Side-chain changes in a minibinder against a Roadblock/LAMTOR2 domain

The surface covered by the binder lay on a Roadblock/LAMTOR2 domain-containing protein from Candidatus Thiomargarita nelsonii. It ran from the target's N-terminal helix and C-terminal end, across strand and loop residues mixing leucines with acidic side chains, to a further helix. The binder was a helical protein of 87 residues.

Target sequence: MASRIEKLNSILRDLQLDVSDIEAGALVSEDGLLLASALPPNVDPDNIGGVVALLIQLADRAVTELQQGNLERLIIQSENGYSLVSKAPKNTFIVVLARKGSTLGMLLMKIDGAVAQISKIM

Starting binder: MSRRGRGGADAEVLAAARRIARFFLRMYPDSGADIYDRAARRYQRLLRLLFDDSEPGSPDRREFEAQQRALRIAVRIARAERARRRR

This is the structural model for those sequences.
Amino acid sequence: MASRIEKLNSILRDLQLDVSDIEAGALVSEDGLLLASALPPNVDPDNIGGVVALLIQLADRAVTELQQGNLERLIIQSENGYSLVSKAPKNTFIVVLARKGSTLGMLLMKIDGAVAQISKIM
Amino acid sequence: MSRRGRGGADAEVLAAARRIARFFLRMYPDSGADIYDRAARRYQRLLRLLFDDSEPGSPDRREFEAQQRALRIAVRIARAERARRRR
């Protein structure tokens, strides 16, 4: 019988297996602590959580100050790929690092599917 | 007659606690040490929302209890290390 954390880890791994361009996934708390992850060995989990927490704080402030409502997701496109952060249940966030190759729209659709699965567990 | 499970579980809790403590120290370098307790309490609230109705002895209950222990230890480690660095 698998714990909810083990089931969350499996959802992230399945997302990674479903989309080969997805290199890493994590579910983090609002403070950046990792609740679940599917990370390759070369990725430091503490760096991801900490960076994401800071980015969320700044992005949330930005959308509030610019009168854009509530933050739904953060999209960072860089030379080597995407860093995607979307809201998940209970003030958590799904984080996905992806290579270029898949379209942004397809990546976001797959992430929304994973969030729906996470919502059934949480 | 093997007795490995409890020693391994305690080591895993301590390793998790050290990772969380390192995270707190990095995230809050200039804050008062009370920030560690506040961050831990927010995460404990999340854990309760996830595990509040878990059955005694279940994998969820064991995970919840291990994470709570790790958080308590992590705050103590972070506070002690912060004090050492500021002496």
């Amino acid at each position: 019988m698998a714990s909810r954390i083990e089931k969350l880890n499996s959802i992230l791994r399945d997302l990674q297996l479903d989309v080969s361009d997805i290199e890493a996934g994590a579910l983090v708390s609002e403070d950046g602590l990792l609740l679940a992850s599917a990370l390759p060995p070369n990725v430091d989990p503490d760096n991801i959580g900490g960076v994401v927490a800071l980015l969320i704080q700044l992005a949330d402030r930005a959308v509030t100050e610019l009168q854009q409502g509530n933050l739904e997701r953060l999209i960072i496109q860089s030379e080597n790929g995407y860093s995607l952060v979307s809201k998940a249940p209970k003030n958590t966030f799904i984080v996905v690092l992806a290579r270029k190759g898949s379209t942004l729209g397809m990546l976001l659709m797959k992430i929304d599917g994973a969030v729906a699965q996470i919502s059934k567990i949480m | 007659m093997s007795r490995r499970g409890r020693g391994g579980a305690d080591a895993e809790v301590l390793a998790a606690a050290r990772r969380i403590a390192r995270f707190f120290l990095r995230m809050y370098p200039d804050s008062g040490a009370d920030i560690y307790d506040r961050a831990a309490r927010r995460y404990q609230r999340l854990l309760r929302l996830l595990f509040d109705d878990s059955e005694p002895g279940s994998p969820d209950r064991r995970e919840f209890e291990a994470q709570q222990r790790a958080l308590r230890i992590a705050v103590r480690i972070a506070r002690a290390e912060r004090a050492r660095r500021r002496r």

All structures were predicted, and every binding outcome was inferred from them without measurement. Each candidate was made from the working design, the best found up to that point, and compared with it. Changes always refer to the binder.

(1) L46N+L50S altered the second helix, where Leu46 lay against the target's Ser29 and Thr92. Leu50 touched target Leu35 and Met122, and its backbone hydrogen-bonded to target Arg4. The predicted interaction suffered greatly, and the pair was discarded. No reliable binding position emerged. Smaller polar side chains probably covered this largely nonpolar patch poorly, although the two effects could not be separated.

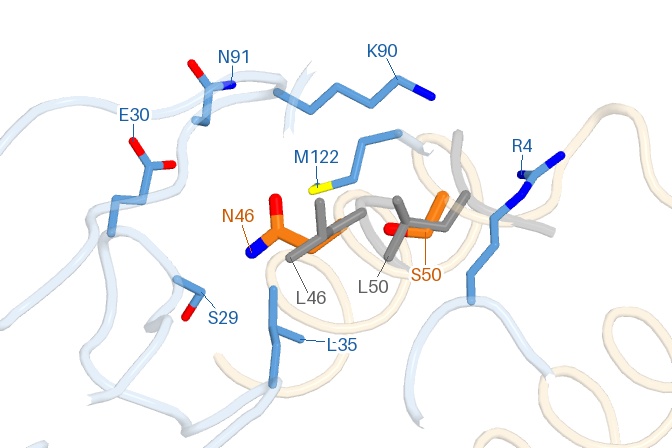
L46N+L50S near target Arg4, Ser29, Leu35 and Met122, with old side chains gray, new ones orange and target residues blue. Throughout, dashed lines are the polar contacts of just the one model drawn; the text goes by what most predictions agree on, which may be fewer bonds.

(2) M27V+L46F replaced Met27, which rested on the target's Gly50 and Leu54 from the first helix, and Leu46, the neighbor of target Ser29 and Thr92. The changes lowered predicted affinity and were not kept. The binder's placement became uncertain. Both new residues were still hydrophobic, so shape was the likelier problem: valine has less reach than methionine, and phenylalanine is bulkier than leucine.

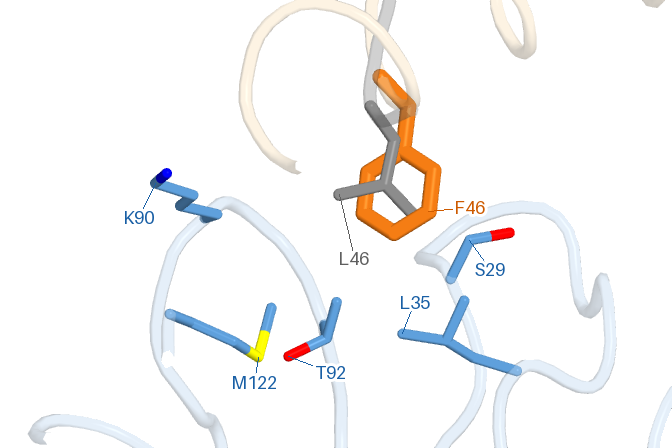
L46F beside target Ser29, Leu35, Thr92 and Met122.

(3) D53V removed a loop aspartate that formed a salt bridge with the target's Arg4. Relative to the working design, modelled binding deteriorated sharply, so Asp53 stayed. The variant had no dependable docking position. This single change suggested that the loop needed a polar partner for the arginine, a role valine cannot fill.

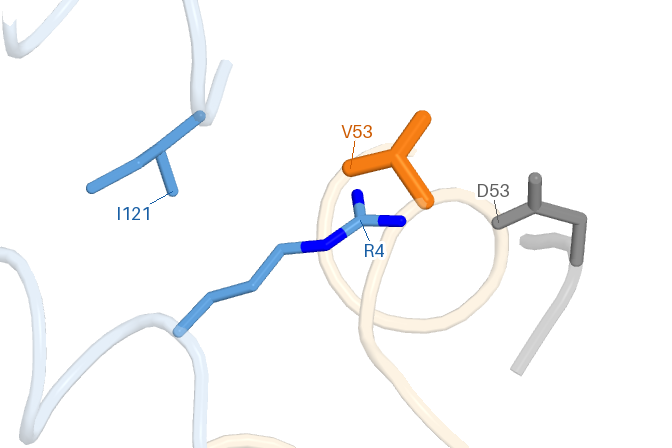
D53V, superposed on the earlier pose, with target Arg4 and Ile121.

(4) R26S+L50F changed Arg26, hydrogen-bonded to the target's Asn47, and Leu50, which lay on target Leu35 and Met122. The likely result was a loss in affinity, and neither change was retained. The complex could not be modelled with confidence. Serine may have been too short to reach Asn47, or the phenyl ring too large for its site.

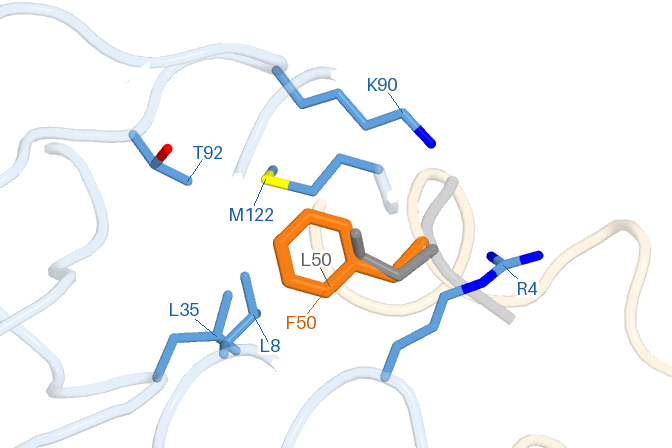
L50F among target Arg4, Leu8, Leu35 and Met122.

(5) R26Y+Y28R replaced Arg26, the partner of target Asn47, and Tyr28, a loop residue that only grazed target Asp31. The prediction suggested poorer binding, and the working design stood. No clear arrangement of the chains was found. An arginine near Asp31 might seem attractive, but any benefit was perhaps outweighed by the loss of Arg26.

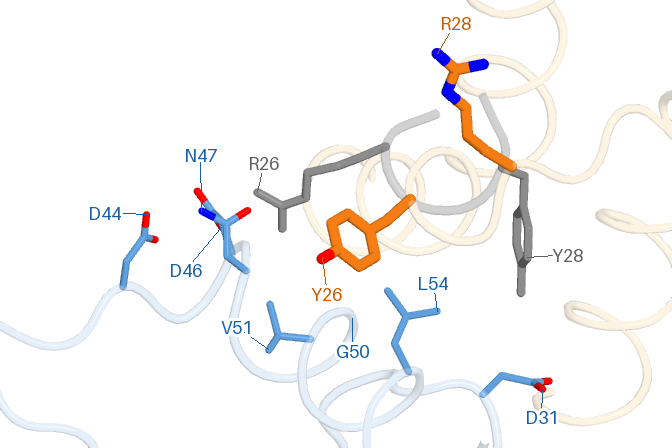
R26Y+Y28R with target Asp31, Asp46, Asn47 and Leu54.

(6) Y28I+P59K changed Tyr28, at the fringe of target Asp31, and Pro59, which touched target Met1 and Ser3 from the third helix. The computed interaction was essentially unaffected, and the pair was not adopted. Ile28 made no lasting contact, while Lys59 touched Ser3 and formed a salt bridge with target Glu6. Binder Glu63 gained a hydrogen bond to Ser3 but came close to the like-charged Glu6, and binder Met27 left target Leu54. The gains and losses may have cancelled.

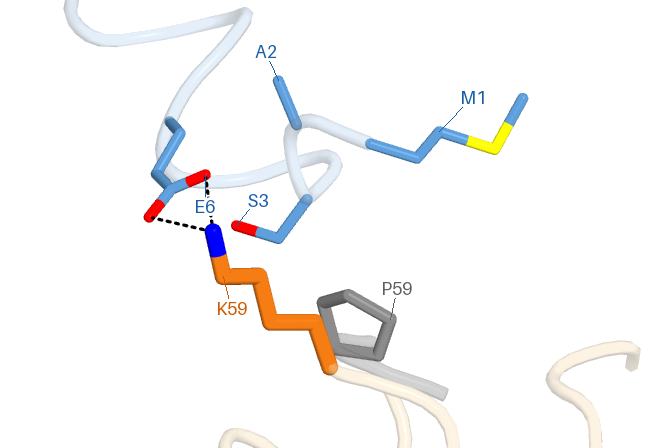
P59K near target Met1, Ser3 and Glu6.

(7) Y43N+L47W fell in the second helix. Tyr43 lay on the target's Ser29 and Leu33 and hydrogen-bonded to the backbone of its Leu34, whereas Leu47 only brushed target Leu35. The changes greatly lowered predicted affinity and were dropped. No trustworthy complex resulted. Asparagine probably could not match tyrosine's packing and reach, and tryptophan may have added crowding.

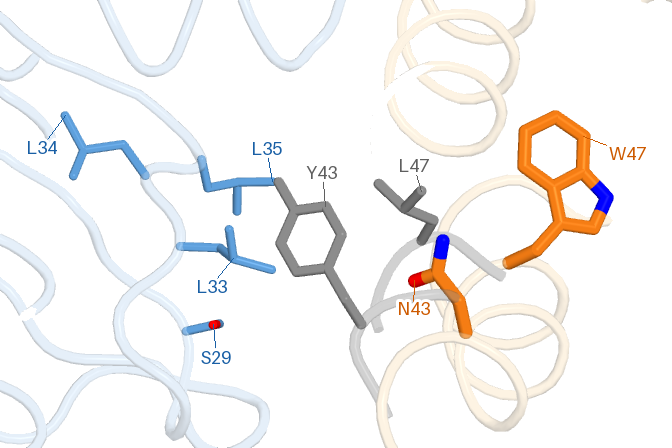
Y43N+L47W, superposed on the earlier pose, with target Ser29, Leu33, Leu34 and Leu35.

(8) L49H+L50V replaced Leu49, which touched the target's Lys90, and Leu50, which met target Arg4, Leu35 and Met122. Modelled binding improved, and this candidate became the working design. His49 stayed against Lys90 and added a backbone hydrogen bond to it. Val50 kept the backbone bond to Arg4 and the Met122 contact but gave up Leu35, while binder Pro59 lost target Met1. A compact hydrophobic residue may have let the helix end settle better, though neither change was tested alone.

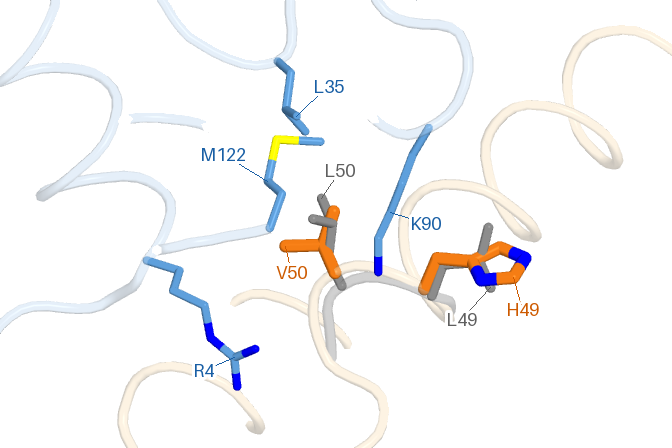
L49H+L50V with target Arg4, Leu35, Lys90 and Met122.

(9) F23L+L47H changed Phe23, then spread over the target's Asp31, Gly32, Leu33, Asp46 and Gly50, and Leu47, in marginal contact with target Leu35. The probable result was a gain in affinity, and both changes were carried forward. Leu23 touched Gly32 and Leu33, His47 remained marginal, and the binder shifted. Its Arg19 took over the Asp46 salt bridge from Arg22, its Met27 left Gly50 and gained a backbone hydrogen bond to target Gln57, and its Leu46 left target Ser29. The gain may have come from this repositioning, which could not be assigned to either change.

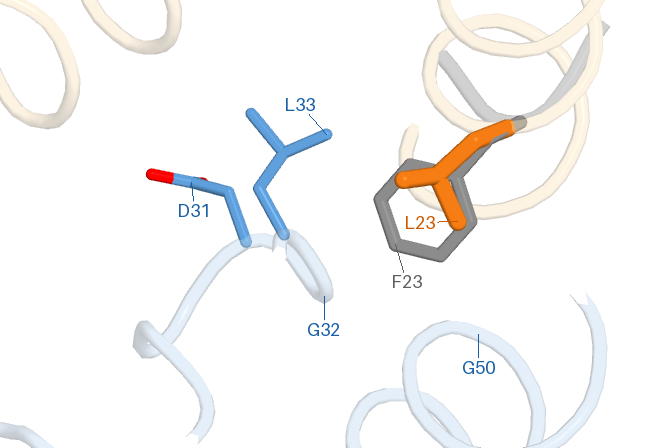
F23L, with the old binder superposed on the new pose, beside target Asp31, Gly32, Leu33 and Gly50.

(10) L23Q+L46F replaced Leu23, on the target's Gly32 and Leu33, and Leu46, now against target Leu35, Lys90 and Thr92. The prediction pointed to much poorer binding, and both leucines were kept. The chains found no convincing fit. Glutamine put a polar amide on a nonpolar surface, and phenylalanine may have overfilled position 46, as suspected in candidate 2.

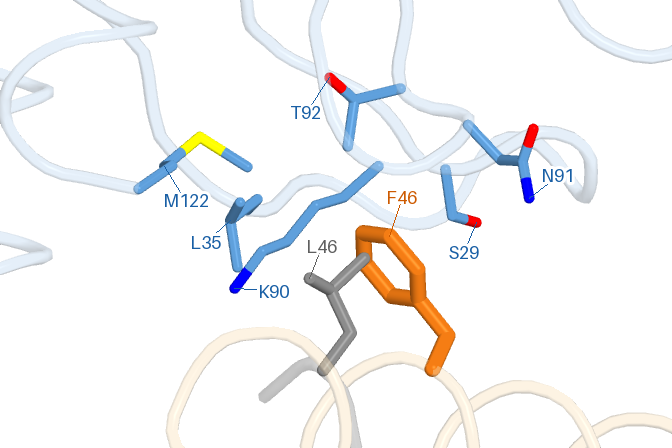
L46F among target Leu35, Lys90, Thr92 and Met122.

(11) L23I+F24R altered Leu23 and Phe24, which both rested on the target's Leu33, with Leu23 also covering Gly32. The predicted interaction suffered severely, and the pair was rejected. Where the binder would sit was unclear. A charge beside Leu33 was a plausible cause, but isoleucine's branching near the backbone could also have disturbed the fit.

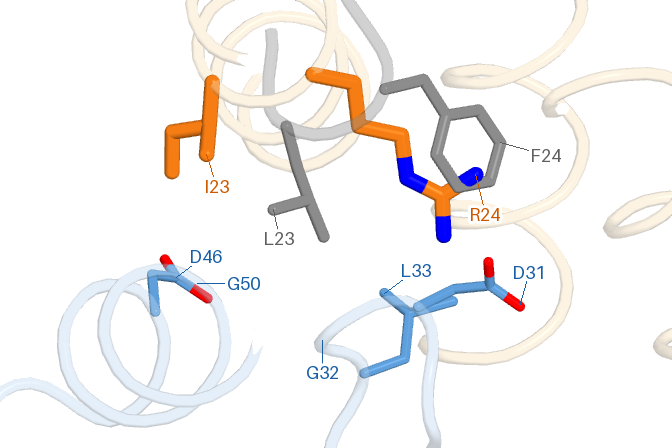
L23I+F24R, superposed on the earlier pose, with target Gly32 and Leu33.

(12) L23Q+R42K changed Leu23, over the target's Gly32 and Leu33, and Arg42, which formed salt bridges with target Glu30 and Asp31. The changes cut predicted affinity steeply and were set aside. No well-defined complex was obtained. Lysine preserved the charge, and candidate 10 had also carried Gln23, so suspicion fell on the glutamine. Lysine might nevertheless have bridged the acids less well than arginine.

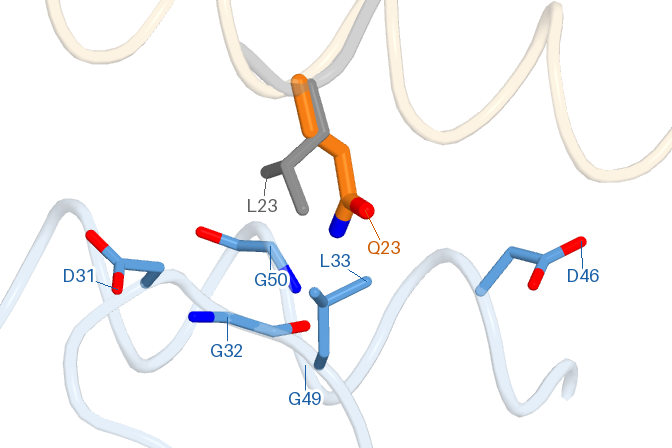
L23Q, superposed on the earlier pose, near target Gly32, Leu33 and Gly50.

(13) Y43I+D53Y replaced Tyr43, which touched the target's Ser29, Leu33 and Leu35 and bonded to its Leu34 backbone. It also replaced Asp53, then against target Ser3 and Arg4 and hydrogen-bonded to the latter's backbone. Against the working design, computed binding deteriorated greatly, and the candidate was discarded. Its docking was unresolved. Isoleucine cannot form a side-chain hydrogen bond and tyrosine lacks aspartate's charge, so either change could have been responsible.

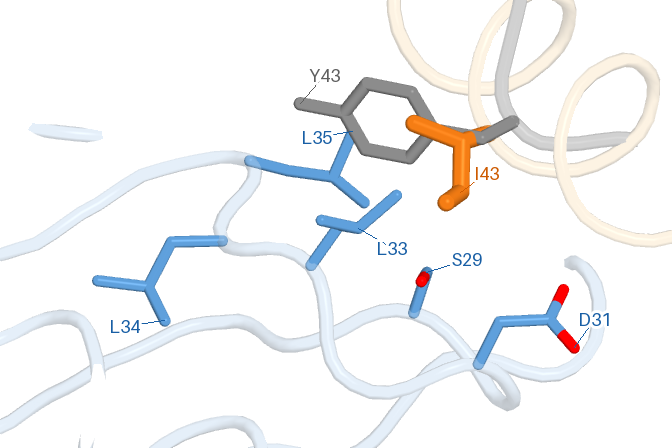
Y43I, superposed on the earlier pose, with target Ser29, Leu33, Leu34 and Leu35.

(14) H49Y changed a histidine that by then lay against the target's Arg4 and bonded to it through the backbone. The likely effect was a gain in affinity, and the variant became the working design. Tyr49 kept those contacts, packed against target Met122 and hydrogen-bonded to the backbone of target Ile121. Binder Asp53 regained its Arg4 salt bridge, while binder Ala39 lost target Asp31. The longer aromatic side chain apparently allowed this position to engage both ends of the target chain.

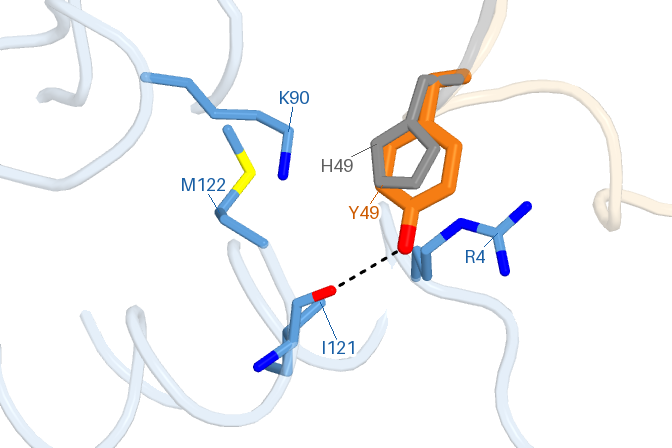
H49Y with target Arg4, Lys90, Ile121 and Met122.

(15) L46Q+F51Y replaced Leu46, now on the target's Leu35, Lys90 and Met122, and Phe51, on target Ile5. The model suggested far poorer binding, and neither change was kept. It gave no credible placement. Each change brought a polar group to a mainly hydrophobic contact, probably at a cost in desolvation.

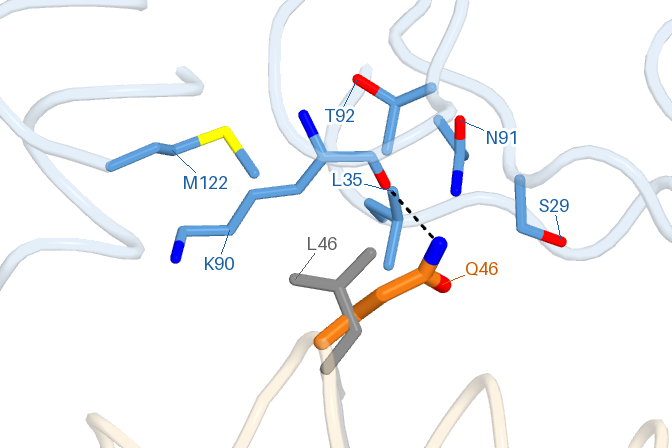
L46Q among target Leu35, Lys90, Thr92 and Met122.

(16) L23E replaced the leucine covering the target's Gly32, Leu33 and Gly50. The predicted interaction suffered heavily, and Leu23 remained. No stable pose could be assigned. A carboxylate would be poorly solvated on this surface and possibly repelled by target Asp31, which agreed with the poor showing of both glutamine candidates.

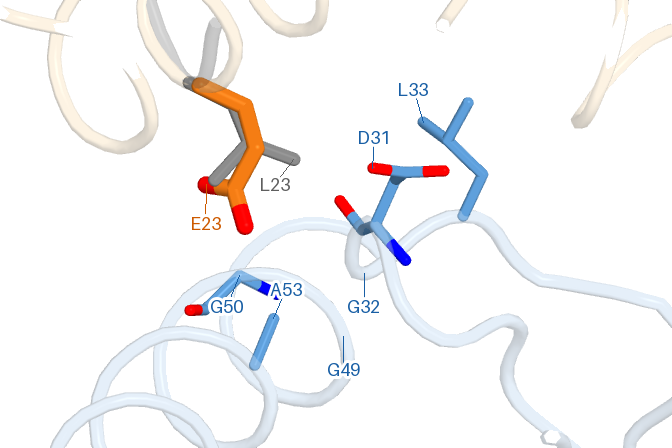
L23E, superposed on the earlier pose, near target Asp31, Gly32, Leu33 and Gly50.

The best design overall was candidate 14, carrying F23L+L47H+L49Y+L50V relative to the start. Its interface was modelled with confidence, and its predicted binding was far better than that of the starting binder.

Final binder: MSRRGRGGADAEVLAAARRIARLFLRMYPDSGADIYDRAARRYQRLHRYVFDDSEPGSPDRREFEAQQRALRIAVRIARAERARRRR

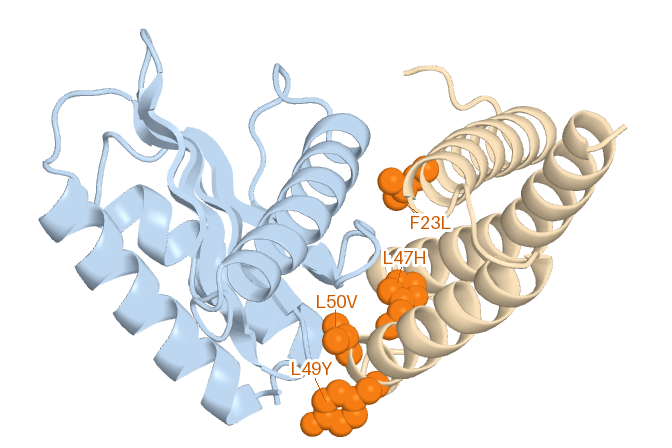
The final complex, with the target pale blue, the binder pale orange and side chains differing from the start as orange spheres.

The predictions favored hydrophobic side chains of moderate size on the target's nonpolar patches. Binder Leu23 covered target Gly32 and Leu33, supported by Ile20 and Phe24, while Met27 reached target Ala53 and Leu54. Binder Leu46 lay on target Leu35 and Met122, and Val50 and Phe51 met target Ile5. Tyrosine suited positions 43 and 49, where it both packed and hydrogen-bonded to the target's backbone. Charged residues were favored opposite complementary charges, with binder Asp53 at target Arg4, Arg42 at Glu30 and Asp31, and Arg19 at Asp46.

The clearest things to avoid, each shown by a single change, were an acid at position 23 and valine in place of Asp53. Paired changes argued less directly against polar residues at 23, 24 and 46, serine at 50, phenylalanine at 46 or 50, and the loss of Tyr43 or Arg26.